# Antibody mutations at the surface of a SnoaL-like protein

A loop arginine stands out in this site on a SnoaL-like protein from Actinomycetes: in the starting antibody Fv complex, three acidic side chains and two aromatic rings surround it. All structures and binding outcomes described here come from computation, and none has been measured.

Target sequence: MRDLHDLAHRYVDMWNESDPEVRRMTIAELFAPDVAHYTPMQEVHGQAEMEARVAGSYEKWVRPGTHVFRAVRNATGHHNAVRFNWEMVDIASGKVRNVGFDFVLLDQEGLIKSDHQFVDR

Starting design: VH: QVQLQESGPGLVKPSQTLSLTCSFSGFSDYDFGDEIGWIRQPSGKGLEWLAYITVGSRTFYNPSLKSRLTISKDTSKNQVSLKITSVTAADTAVYFCAREDVIFFSYWGQGTLVTVSS VL: DIQMTQSTSSLSASVGDRVTITCRASQRINGKFAWYQQKPGKAVKLLIYYAAHLKSGVPSRFSGSGSGTDYTLTISSLQQEDFATYFCQQDFSYRLTFGQGTKLEIK

Numbering runs sequentially along each chain, and residues without a heavy-chain or light-chain label belong to the target. The arginine is R73.

## 1. Heavy-chain V102I

Heavy-chain V102, in CDR-H3, rests against target R70, V89 and V96. Replacing it with isoleucine is expected to hurt greatly. No reliable binding pose emerges, possibly because the space is too snug for an extra carbon.

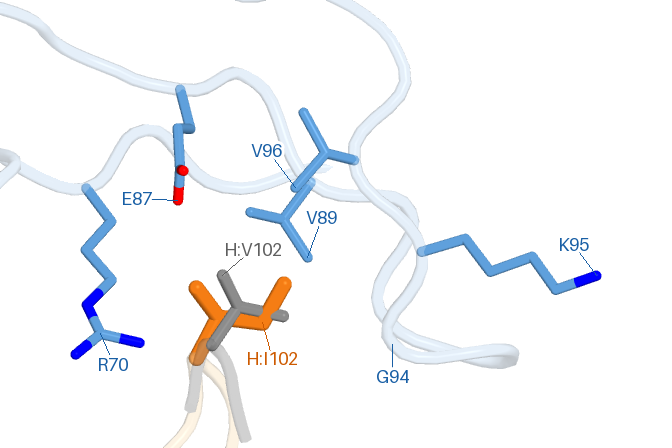
Heavy-chain V102I, with the old side chain gray, the new one orange, and target residues including R70, V89 and V96 blue. Only one of the repeated predictions is pictured each time, with dashes for its possible hydrogen bonds; only those that persist from model to model count as bonds in the text.

## 2. Light-chain R28N

Asparagine replaces light-chain R28, which forms a salt bridge from CDR-L1 to target E17. This mutation is expected to hurt severely, and the candidate cannot be placed with confidence. A short, neutral amide probably cannot replace the arginine's reach and charge.

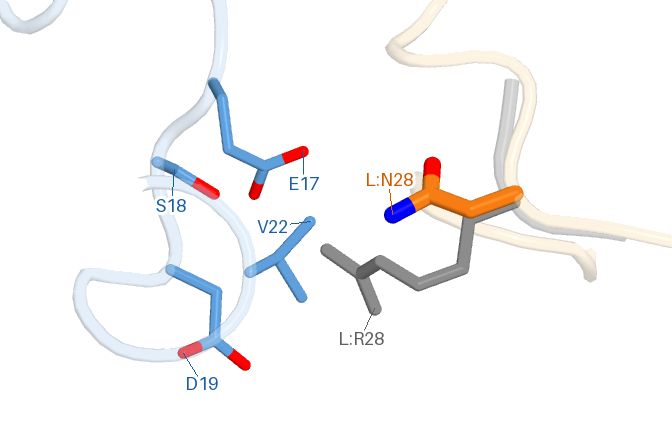
Light-chain R28N, laid onto the earlier design's pose near target E17, S18 and D19.

## 3. Heavy-chain R58Y

In CDR-H2, heavy-chain R58 lies against target N74. Tyrosine here is expected to help, making this candidate the best design so far. The ring keeps N74 and also reaches T76, while heavy-chain E35 gains packing against R73. A broad, neutral side chain may cover these uncharged polar residues better.

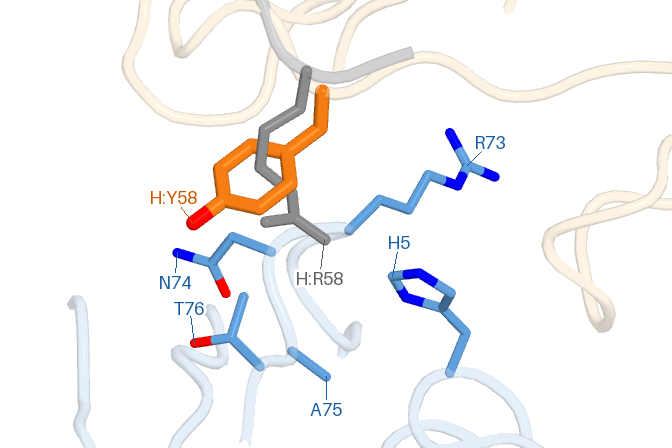
Heavy-chain R58Y beside target R73, N74 and T76.

## 4. Heavy-chain F60A

Alanine removes the CDR-H2 ring of heavy-chain F60, which contacts target H5 and R73. The change is expected to make little difference and is not retained. Alanine only grazes H5, but heavy-chain E100 gains a salt bridge to R70 and light-chain K32 meets V68, perhaps compensating.

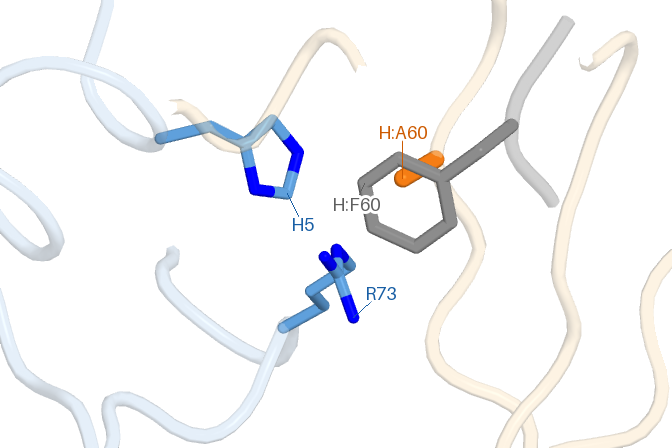
Heavy-chain F60A with target H5 and R73.

## 5. Light-chain N30D

Light-chain N30, in CDR-L1, initially hydrogen-bonds to target E17 but only brushes D13 and E17 in the best design so far. Aspartate is expected to hurt badly. The model finds no dependable pose, plausibly because the added negative charge repels both target carboxylates.

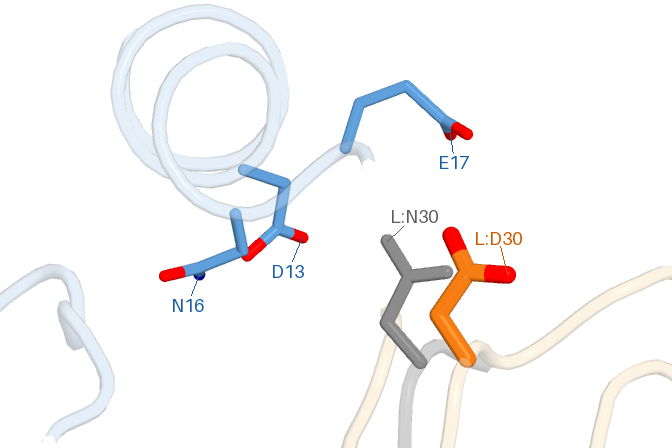
Light-chain N30D near target D13, N16 and E17.

## 6. Heavy-chain G33N

This candidate puts asparagine at heavy-chain G33, a CDR-H1 residue in light contact with target R70, V72 and E87. It is expected to hurt. The asparagine lies against R70, which gains a salt bridge to heavy-chain E100 and a hydrogen bond to the heavy-chain D101 backbone. However, R70 loses its salt bridge to heavy-chain E35, which may matter more.

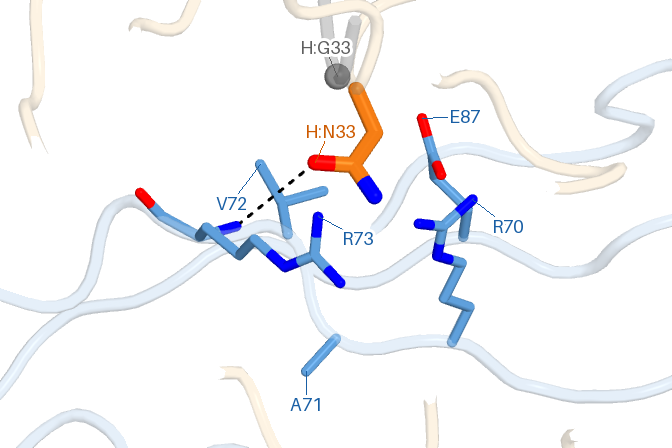
Heavy-chain G33N among target R70, V72 and E87.

## 7. Heavy-chain G33E

The same glycine, skimming target R70, V72 and E87, now becomes glutamate. This too is expected to hurt. Glutamate contacts V72, pairs with R70 and hydrogen-bonds to the R73 backbone, but approaches the like-charged E87. Heavy-chain E35 again loses R70, and light-chain K32 loses its bond to the F69 backbone. Both substitutions suggest that a side chain here disturbs the existing arrangement around R70.

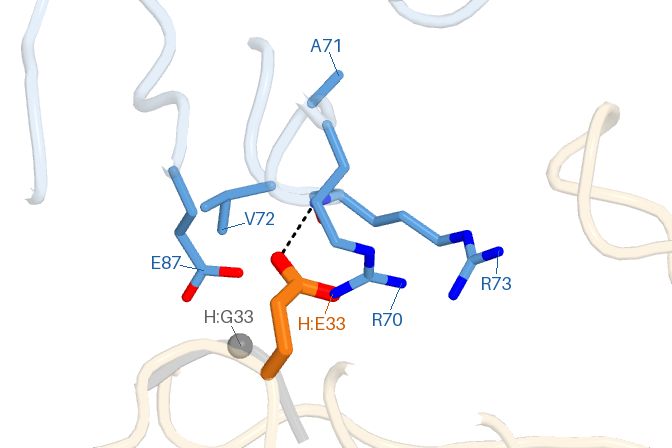
Heavy-chain G33E with target R70, V72, R73 and E87.

## 8. Heavy-chain V55F

Heavy-chain V55, in CDR-H2, has no persistent contact with the target. Phenylalanine is expected to help greatly, and it joins heavy-chain R58Y in the best design so far. The ring makes no lasting contact either, while heavy-chain E35 loses its packing against R73 and light-chain R95 loses a salt bridge to D3. The contacts do not explain the gain.

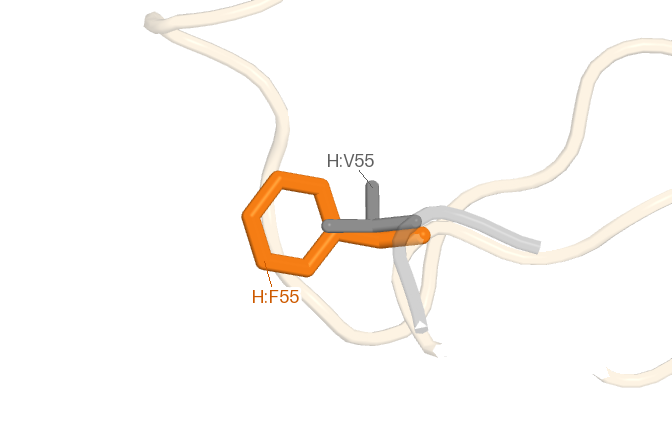
Heavy-chain V55F, with no target residue close enough to draw.

## 9. Heavy-chain V102I

Isoleucine replaces heavy-chain V102 in the updated design, where valine still meets target R70, V89 and V96. Once more, it is expected to hurt greatly. Isoleucine keeps those partners and adds G94 and K95, so the wider contact may reflect crowding.

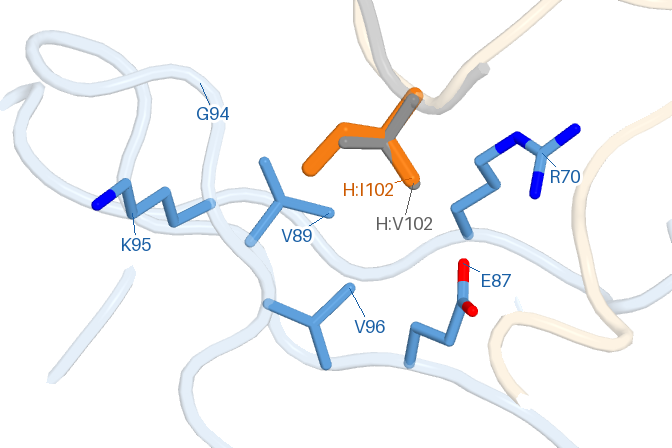
Heavy-chain V102I among target R70, V89, G94, K95 and V96.

## 10. Heavy-chain D101F

Heavy-chain D101, in CDR-H3, makes only glancing contact with target R70. A switch to phenylalanine is expected to hurt severely, and it yields no trustworthy pose. The bulky ring may distort the loop, or negative charge near R70 may be useful even without close pairing.

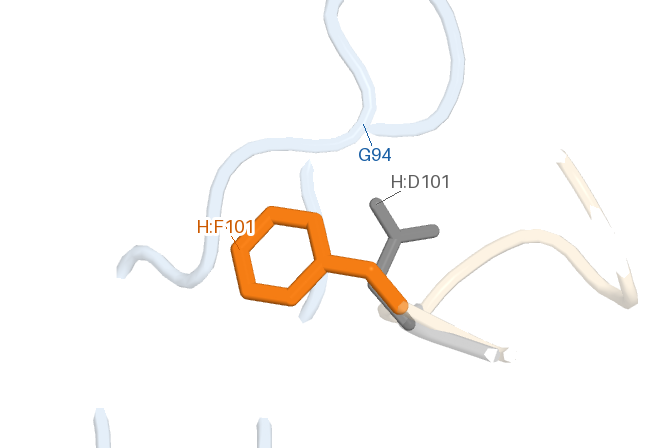
Heavy-chain D101F near target G94.

## 11. Heavy-chain T54N

Asparagine replaces heavy-chain T54, a CDR-H2 residue that just reaches target R73. The mutation is expected to hurt. Asparagine lightly touches V72, R73 and N74, and the light-chain Y94 backbone gains a hydrogen bond to R73. The likely cost lies at R70, which loses its bonds to heavy-chain E35 and the heavy-chain G33 backbone.

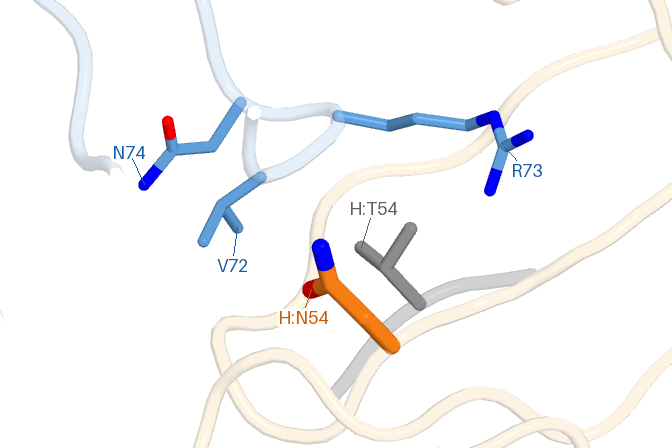
Heavy-chain T54N beside target V72, R73 and N74.

## 12. Light-chain Y94L

In CDR-L3, light-chain Y94 hydrogen-bonds to target D3 and lies across D3, H5 and H9. Leucine is expected to hurt badly. It contacts H5 and R73 but gives up D3 and H9, and light-chain K32 loses its bond to the F69 backbone. This polar, histidine-bearing patch seems to suit a flat ring with a hydroxyl.

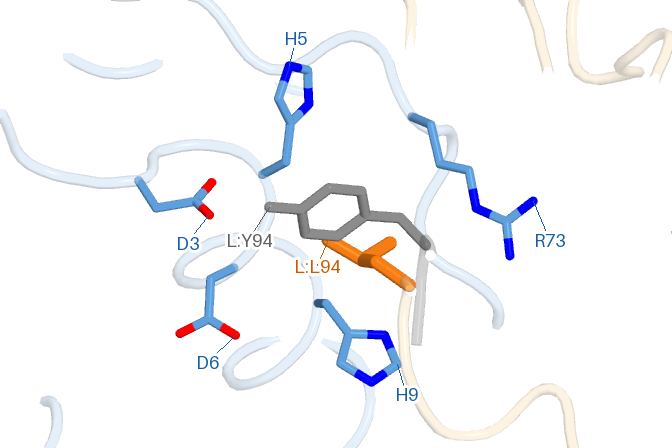
Light-chain Y94L with target D3, H5, H9 and R73.

## 13. Heavy-chain G56N

Heavy-chain G56, in CDR-H2, has no stable target partner. Introducing asparagine is expected to hurt greatly. The new residue also finds no partner, so contacts offer no explanation, although the loop may need glycine's backbone freedom.

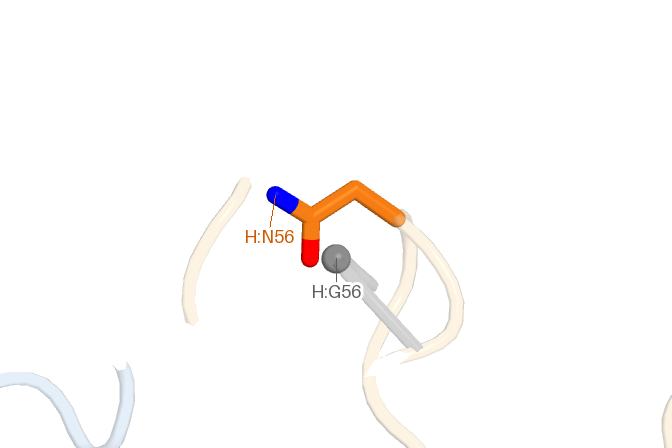
Heavy-chain G56N, with no target residue near enough to show.

## 14. Heavy-chain F60Y

Tyrosine adds a hydroxyl to heavy-chain F60, which sits against target H5 and R73. The addition is expected to hurt severely. The ring retains only H5, heavy-chain F32 loses V99, and R70 loses its bonds to heavy-chain G33 and heavy-chain E35. Accommodating the hydroxyl may shift the heavy chain across the site.

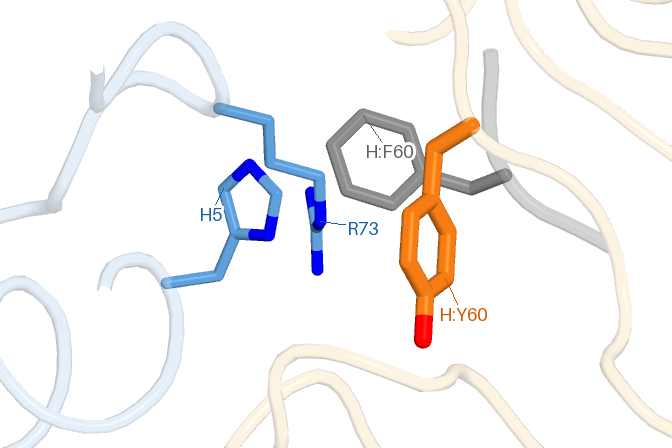
Heavy-chain F60Y beside target H5 and R73.

## 15. Light-chain Y50R

Light-chain Y50, in CDR-L2, covers target V68 and I91. With arginine in its place, the change is expected to hurt badly. No convincing pose results, probably because a flexible, charged side chain suits this hydrophobic patch poorly.

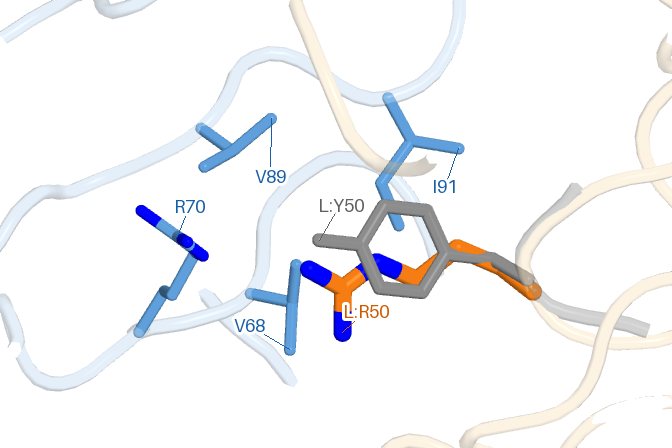
Light-chain Y50R, laid onto the earlier design's pose near target V68, R70 and I91.

## 16. Heavy-chain F60A

Alanine again replaces heavy-chain F60 against target H5 and R73, now with heavy-chain V55F present. This time it is expected to hurt greatly. Alanine holds no consistent contact, heavy-chain F32 loses V72, and the gains seen in candidate 4 do not recur. Tolerance for losing this ring apparently depends on the rest of CDR-H2.

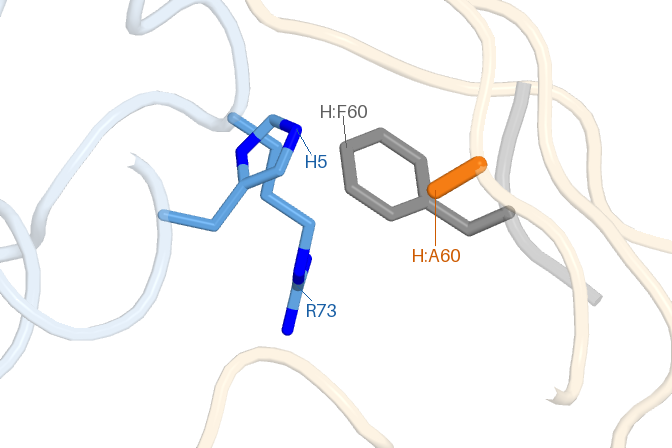
Heavy-chain F60A near target H5 and R73.

## 17. Heavy-chain F32N

In CDR-H1, heavy-chain F32 nestles against target V72, N85 and V99. Exchanging it for asparagine is expected to hurt severely. The amide makes no sustained contact and is presumably too small and polar to span the two valines.

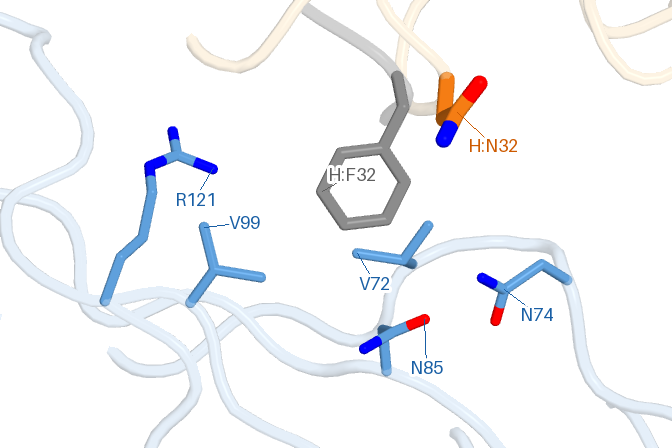
Heavy-chain F32N with target V72, N85 and V99.

## Final design and target preferences

The best design overall is candidate 8, carrying heavy-chain R58Y and heavy-chain V55F. Together, these mutations are expected to help greatly relative to the start, although the predicted interface is only moderately confident.

Final sequence: VH: QVQLQESGPGLVKPSQTLSLTCSFSGFSDYDFGDEIGWIRQPSGKGLEWLAYITFGSYTFYNPSLKSRLTISKDTSKNQVSLKITSVTAADTAVYFCAREDVIFFSYWGQGTLVTVSS VL: DIQMTQSTSSLSASVGDRVTITCRASQRINGKFAWYQQKPGKAVKLLIYYAAHLKSGVPSRFSGSGSGTDYTLTISSLQQEDFATYFCQQDFSYRLTFGQGTKLEIK

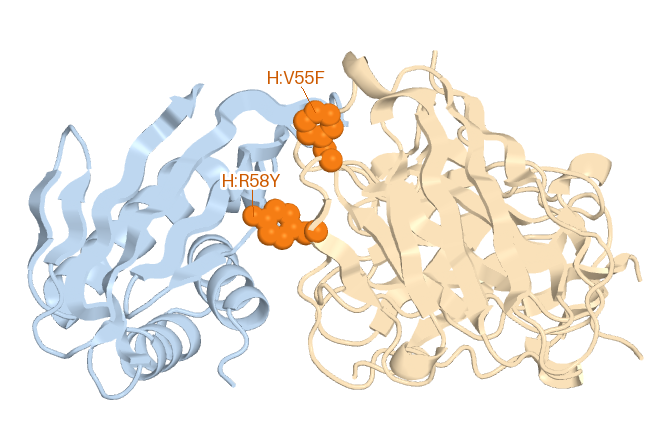
The whole final complex, with the target pale blue, the binder pale orange and side chains that differ from the start as orange spheres.

The predictions favor complementary charges. Heavy-chain E35 pairs with target R70 and R73, and heavy-chain E100 and light-chain D91 also engage R73, though none of these acids is tested by mutation. Light-chain R28 and light-chain K32 supply positive charge opposite E17 and D13.

Around these pairs, the predictions favor aromatic rings: heavy-chain F32 on V72 and V99, heavy-chain Y58 on N74 and T76, heavy-chain F60 on H5 and R73, light-chain Y50 on V68 and I91, and light-chain Y94 on D3, H5 and H9. They also prefer the compact heavy-chain V102 and, for reasons the contacts leave open, heavy-chain F55 and heavy-chain G56.

They disfavor added negative charge near D13 and E17, extra bulk at heavy-chain positions 33, 101 and 102, and changes that separate heavy-chain E35 from R70, even when new contacts form elsewhere.